Q: The target is an ACT domain-containing protein from Clostridia.

Target sequence: MLVKQISVFLENKSGHLAEATKTLGDNQIDIRSLYIAETTDYGILRMIVDKPDEAQAALAENGFTVSETDVIAIAVPDQPGTLDGALEVLSNGNISIEYLYAYVGRHSSDAIVIIRVETPQQALEKLEQSGIRVLSAKEVYGI

Starting minibinder: SKEIARLLREYAPIFERIAKRLLEERGYDASKYLFFAVYPSDSGVLSGAFIRRSKISNKELVEIAEEANREFLEELAS

Modelled complex:
């Protein structure tokens, strides 16, 4: 099952970031996961929120450039080589990974990886066929 | 792809240490958070990400994330 990620383009400074977070708070939308990708010319706030469709609508209504992206969340044993194995499944299926983020070293049993790919439905099928545990949006929001 | 995954695993503990400290300084239970390293191909800038399971305002979460990322990148550049 796919997870929705919200991306917000931040054309200038922290004022836009503060305004975006206020918009989400005013609409009772909680940020579950985030990171900030920054370039010389702009920043991108990427988030997983509890109400992604409402978040996109509220941010767009308040003048932000915002998009939704399907991403995949997987859980792999926190052992050497298991993440590499999951990535190999995708590579062998000719699935291009655009980016990923991984939790490492905190849990003794599982690492959680969020993966953005060009072909998310194809990637989901390959991962499930290989027995890799895919997390639902509900599971990601509840961890 | 394999090289990126390895780098993220090696650097995530550094981000985690910084982010955990910043959360704890503000009175939050860091065990309610998961921490990630991220290397977005479109920016090429390593950063850290959070997943949370405790009550914290969006504003404060983002402020901690910005500060943690700043310290993370400074430490990597040293």
């Amino acid at each position: 099952m796919l997870v929705k990620q919200i991306s917000v383009f931040l054309e200038n400074k922290s004022g836009h970031l503060a305004e975006a977070t206020k918009t989400l708070g005013d609409n009772q939308i909680d940020i579950r996961s985030l990171y900030i990708a920054e370039t010389t010319d702009y920043g991108i706030l990427r988030m997983i929120v509890d109400k992604p469709d409402e978040a996109q609508a509220a941010l767009a209504e308040n003048g932000f450039t915002v998009s939704e992206t399907d991403v995949i969340a997987i859980a792999v044993p926190d052992q050497p080589g298991t993440l590499d194995g999951a990535l190999e499944v995708l590579s062998n299926g000719n699935i291009s990974i655009e980016y990923l983020y991984a939790y490492v070293g905190r849990h003794s049993s599982d690492a959680i990886v969020i993966i953005r790919v060009e072909t998310p439905q194809q990637a989901l099928e390959k991962l499930e066929q290989s027995g890799i545990r895919v997390l639902s949006a509900k599971e990601v929001y509840g961890i | 792809s394999k090289e990126i995954a390895r780098l993220l695993r090696e650097y995530a503990p550094i981000f985690e240490r910084i982010a955990k400290r910043l959360l704890e300084e503000r009175g939050y239970d860091a065990s309610k958070y998961l921490f990630f390293a991220v290397y977005p191909s479109d920016s090429g800038v390593l950063s850290g990400a959070f997943i949370r399971r405790s009550k914290i305002s969006n504003k404060e979460l983002v402020e901690i994330a910005e500060e943690a990322n700043r310290e993370f990148l400074e430490e990597l550049a040293s």

A: All structures and binding effects discussed here are predicted by computation rather than measured in a laboratory.

Q: What does V to Y at position 38, in the binder's first strand, do?

A: It is predicted to be deleterious. Valine rests against target Y35 and Y101, where a larger ring may not fit, though the variant has no reliable pose to confirm that.

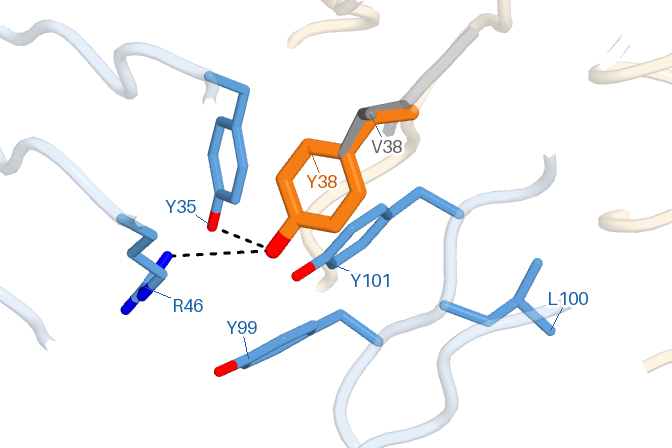
V to Y at position 38 near target Y35 and Y101, with the old side chain gray, the new orange and target residues blue. In every panel, a dashed line is a polar contact in that particular model; only those that persist from model to model count as bonds in the text.

Q: And R to F at loop position 53?

A: Predicted affinity decreases. Arginine hydrogen-bonds to the backbone of target G142 and I143. Phenylalanine's side chain cannot do that, and its placement is uncertain.

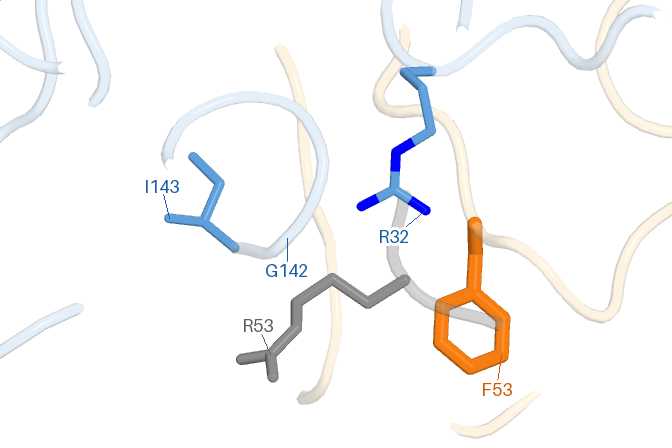
R to F at position 53, overlaid on the earlier pose, near target G142 and I143.

Q: What about S to T at position 43, F to H at 50 and L to Y at 61?

A: This variant is a poorer predicted binder. Originally, binder S43 grazes the target, F50 pairs backbones with target L34, and binder L61 meets target I31 and L34. Added polarity may suit that hydrophobic patch badly, but the pose is unresolved and no edit is isolated.

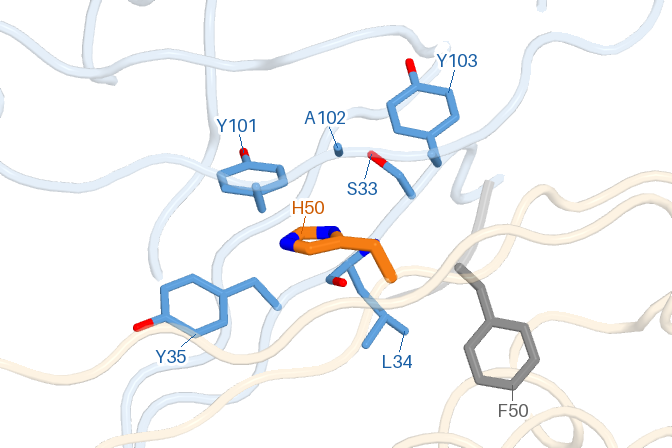
F to H at position 50, with target S33, L34 and Y35.

Q: How does A to L at position 65, in the second helix, fare?

A: The modelled interface deteriorates sharply, leaving no dependable pose. Alanine's methyl group sits against target L34, probably with little room to spare.

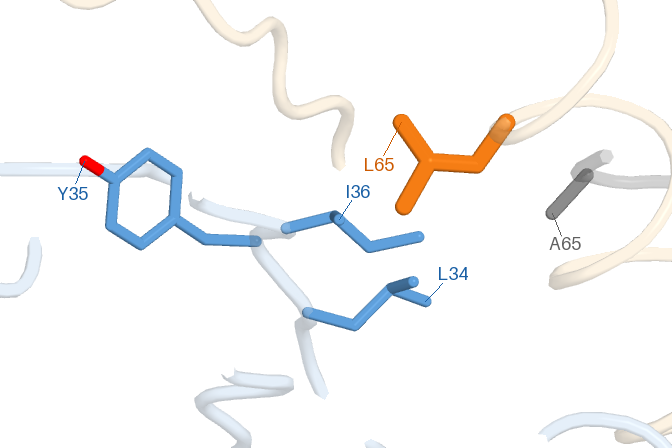
A to L at position 65, with target L34, Y35 and I36.

Q: And N to Y at position 58, in the same helix?

A: It is expected to hurt greatly. Asparagine hydrogen-bonds to the backbone of target I29 and I31. Tyrosine cannot be placed reliably, and is probably too bulky to reproduce those bonds.

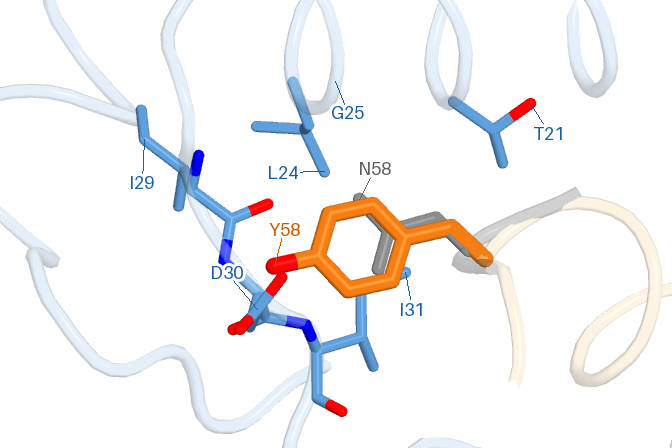
N to Y at position 58, overlaid on the earlier pose, near target I29 and I31.

Q: What follows from V to E at loop position 45?

A: Predicted affinity decreases. Valine only brushes target E38, so a glutamate might introduce charge repulsion, although its position is unclear.

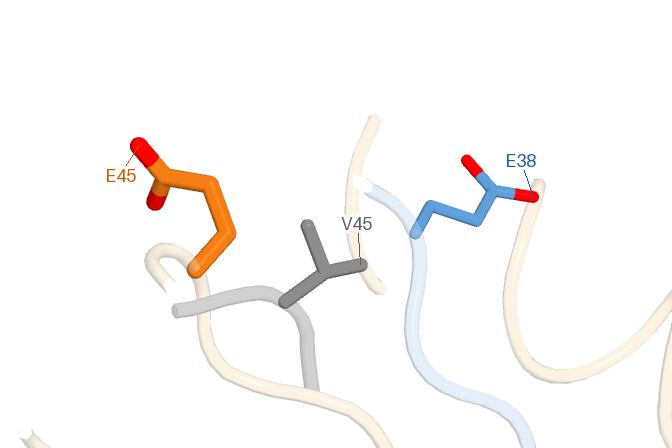
V to E at position 45, beside target E38.

Q: What about A to E at position 65?

A: It is predicted to be strongly deleterious, with no trustworthy pose. Since both leucine and glutamate lose to alanine, size beside target L34 is the likeliest shared problem.

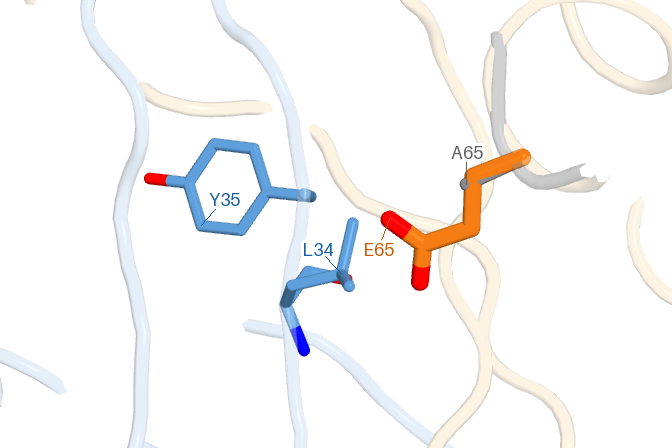
A to E at position 65, overlaid on the earlier pose, near target L34 and Y35.

Q: And S to H at position 41, R to E at 53 and E to P at 66?

A: The variant is a far poorer predicted binder. The original residues respectively bond to target E98's backbone, bond to the target's C-terminal backbone, and lie against target L17 and I36. Proline could distort the second helix, but without a settled pose or separate edits, the cause stays open.

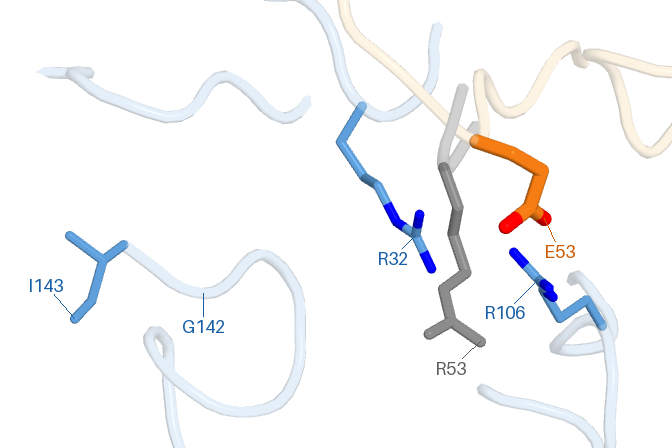
R to E at position 53, with target R32, G142 and I143.

Q: What does F to L at position 35, in the first strand, do?

A: It is predicted to be neutral, so the starting sequence remains the working design. Phenylalanine skims target A102, Y103 and V104, while leucine makes no lasting contact, suggesting those touches matter little.

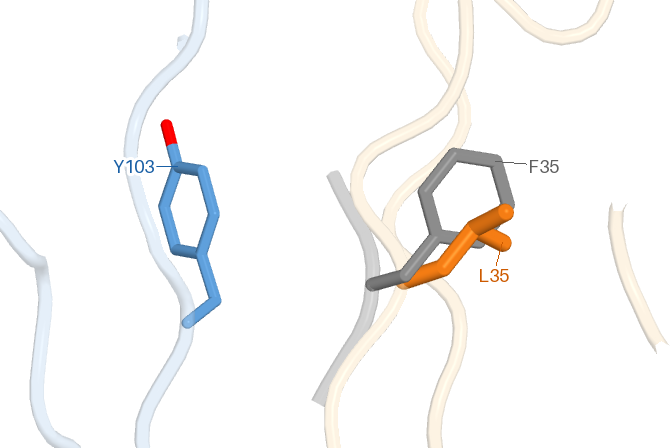
F to L at position 35, beside target Y103.

Q: How about S to P at position 41, R to K at 52 and L to F at 61?

A: Predicted affinity increases greatly, and this becomes the working design. In the loop, proline trades a hydrogen bond to target E98's backbone for packing against target Y99. In the second strand, lysine keeps the salt bridge to target D30 and backbone pairing with target R32. In the second helix, phenylalanine covers target I31 through L34, where leucine reached only I31 and L34. Broader packing may contribute, but this variant cannot apportion credit.

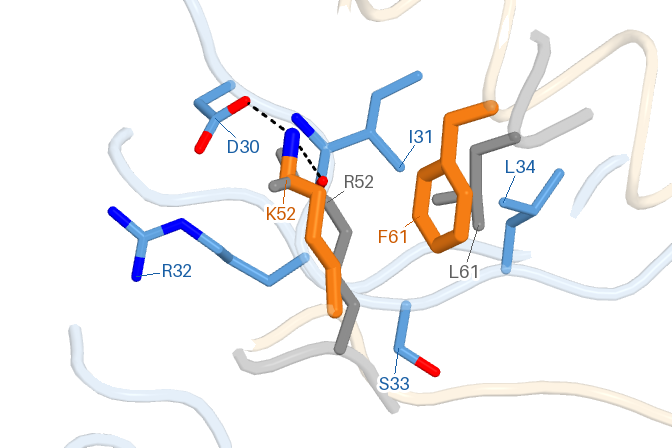
R to K at position 52 and L to F at 61, along target D30 to L34.

Q: And D to K at position 42, S to D at 47 and R to Y at 53?

A: Predicted affinity is about unchanged, and the edits are not kept. Binder position 42 loses its salt bridge to target R46, and position 47 swaps a bond to target I36's backbone for packing against target Y35. The new tyrosine retains a bond to target V140's backbone and also leans on that residue. Gains and losses may cancel.

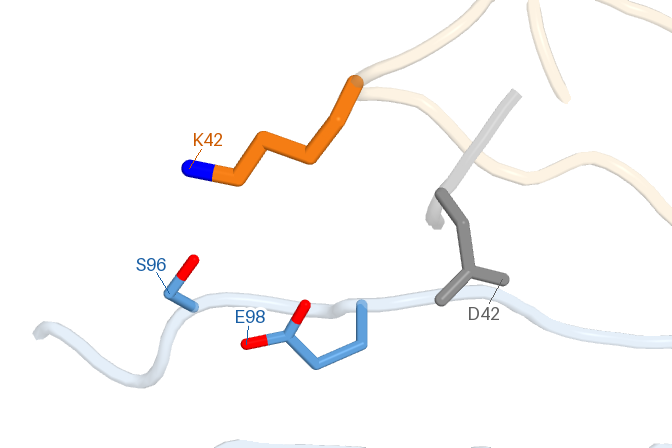
D to K at position 42, with the old binder overlaid on the new pose, near target S96 and E98.

Q: What happens with F to S at position 35?

A: The modelled interface deteriorates markedly. Both residues touch the target only lightly, yet the pose shifts, and binder R9 loses a salt bridge to target D78. Since leucine is tolerated in the starting design, a hydrophobic side chain here may support the binder's own fold.

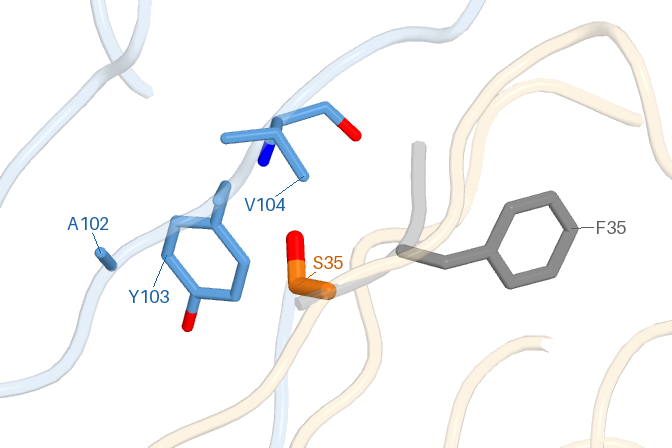
F to S at position 35, with target A102, Y103 and V104.

Q: And Y to F at loop position 39?

A: It is predicted to be neutral and is not carried forward. Tyrosine grazes target L100 and Y101, and phenylalanine has no persistent contact, so the hydroxyl seems dispensable.

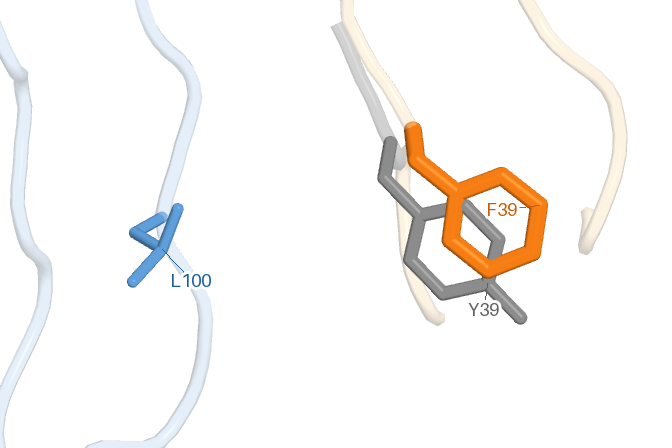
Y to F at position 39, beside target L100.

Q: What about S to A at position 43, in the same loop?

A: The modelled interface improves greatly, making this the working design. Serine brushes target A37, E38 and T39; alanine brushes A37, T39 and I44. Elsewhere, binder F50 regains backbone pairing with target L34, and binder N69 gains a bond to target I36's backbone. A small nonpolar residue may let the binder settle better, though the faint local contacts do not explain so large a gain.

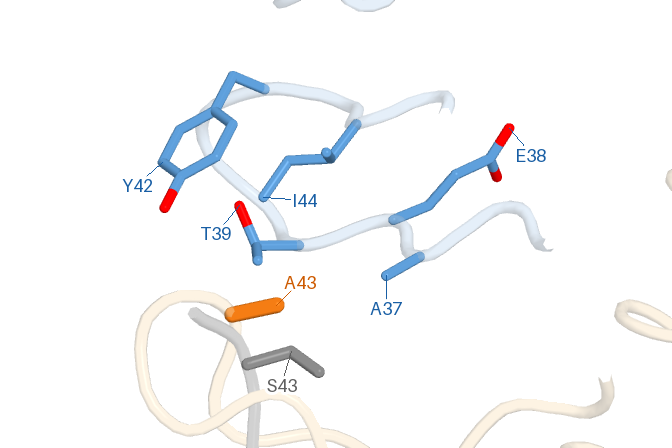
S to A at position 43, with target A37, E38, T39 and I44.

Q: How do K to E at position 32, E to L at 66 and R to E at 70 fare?

A: Together they are expected to hurt badly. Binder positions 32, in a loop, and 70, in the second helix, have no stable target contact before or after. Leucine keeps contact with target L17 and adds I36, but the hydrogen bonds just gained by binder F50 and N69 disappear, as does binder V62's contact with target T21.

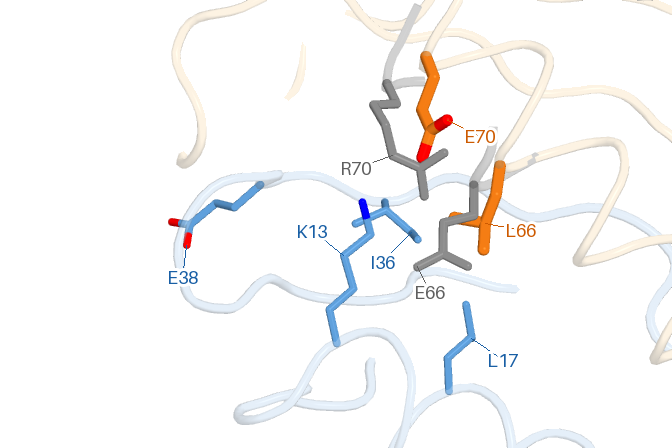
E to L at position 66 and R to E at 70, with target K13, L17 and I36.

Q: And R to E at position 70 alone?

A: Predicted affinity holds about level, and the working design stays. Glutamate adds only a glancing contact with target K13. The preceding loss therefore probably involves position 32, position 66 or the combination.

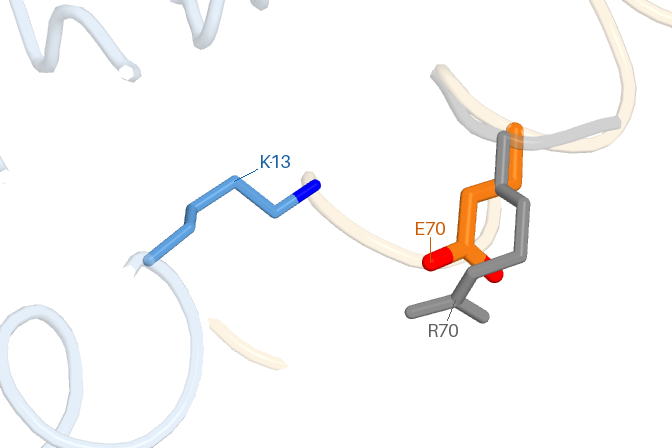
R to E at position 70, beside target K13.

Q: What does K to R at position 52 do?

A: This reversal is predicted to be deleterious. Both residues form a salt bridge with target D30, bond to the backbone of target I31 and R32, and sit near that arginine's positive charge. Lysine is favored here, but the contacts do not show why.

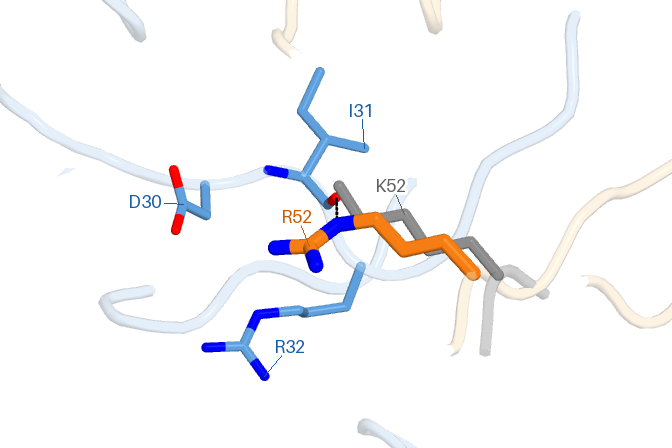
K to R at position 52, with target D30, I31 and R32.

Q: Which design is best overall?

A: The working design carrying S to P at position 41, S to A at 43, R to K at 52 and L to F at 61. It is a far better predicted binder than the start, with a confidently modelled interface.

Its sequence: SKEIARLLREYAPIFERIAKRLLEERGYDASKYLFFAVYPPDAGVLSGAFIKRSKISNKEFVEIAEEANREFLEELAS

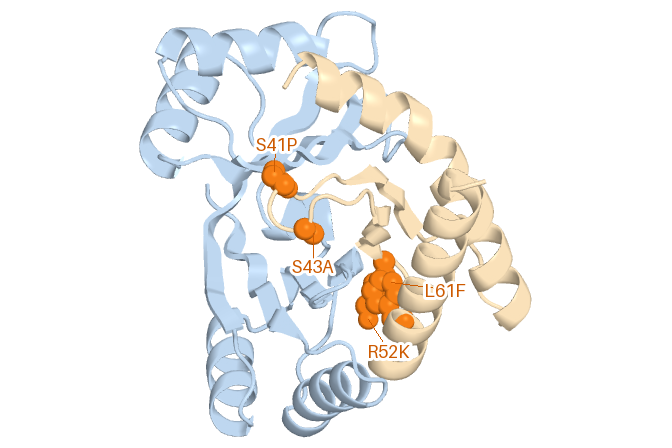
The final complex, with the target pale blue, the binder pale orange and side chains that differ from the start as orange spheres.

Q: What does this target want from a binder?

A: The predictions favor a strand that pairs with target R32 and L34 through binder positions 52 and 50, with lysine at 52 reaching target D30. Alongside it, they favor a helix with asparagine at 58 for backbone hydrogen bonds and a small alanine at 65. Binder F36 and V38 supply hydrophobic packing against target Y35, Y101 and Y103. Alanine is preferred at loop position 43, while proline at 41 and phenylalanine at 61 have support only as part of a combination.

On the binder, the predictions argue against extra bulk at 38, 58 or 65, glutamate at 45, phenylalanine in place of a hydrogen-bond donor at 53, and serine in place of a hydrophobic residue at 35.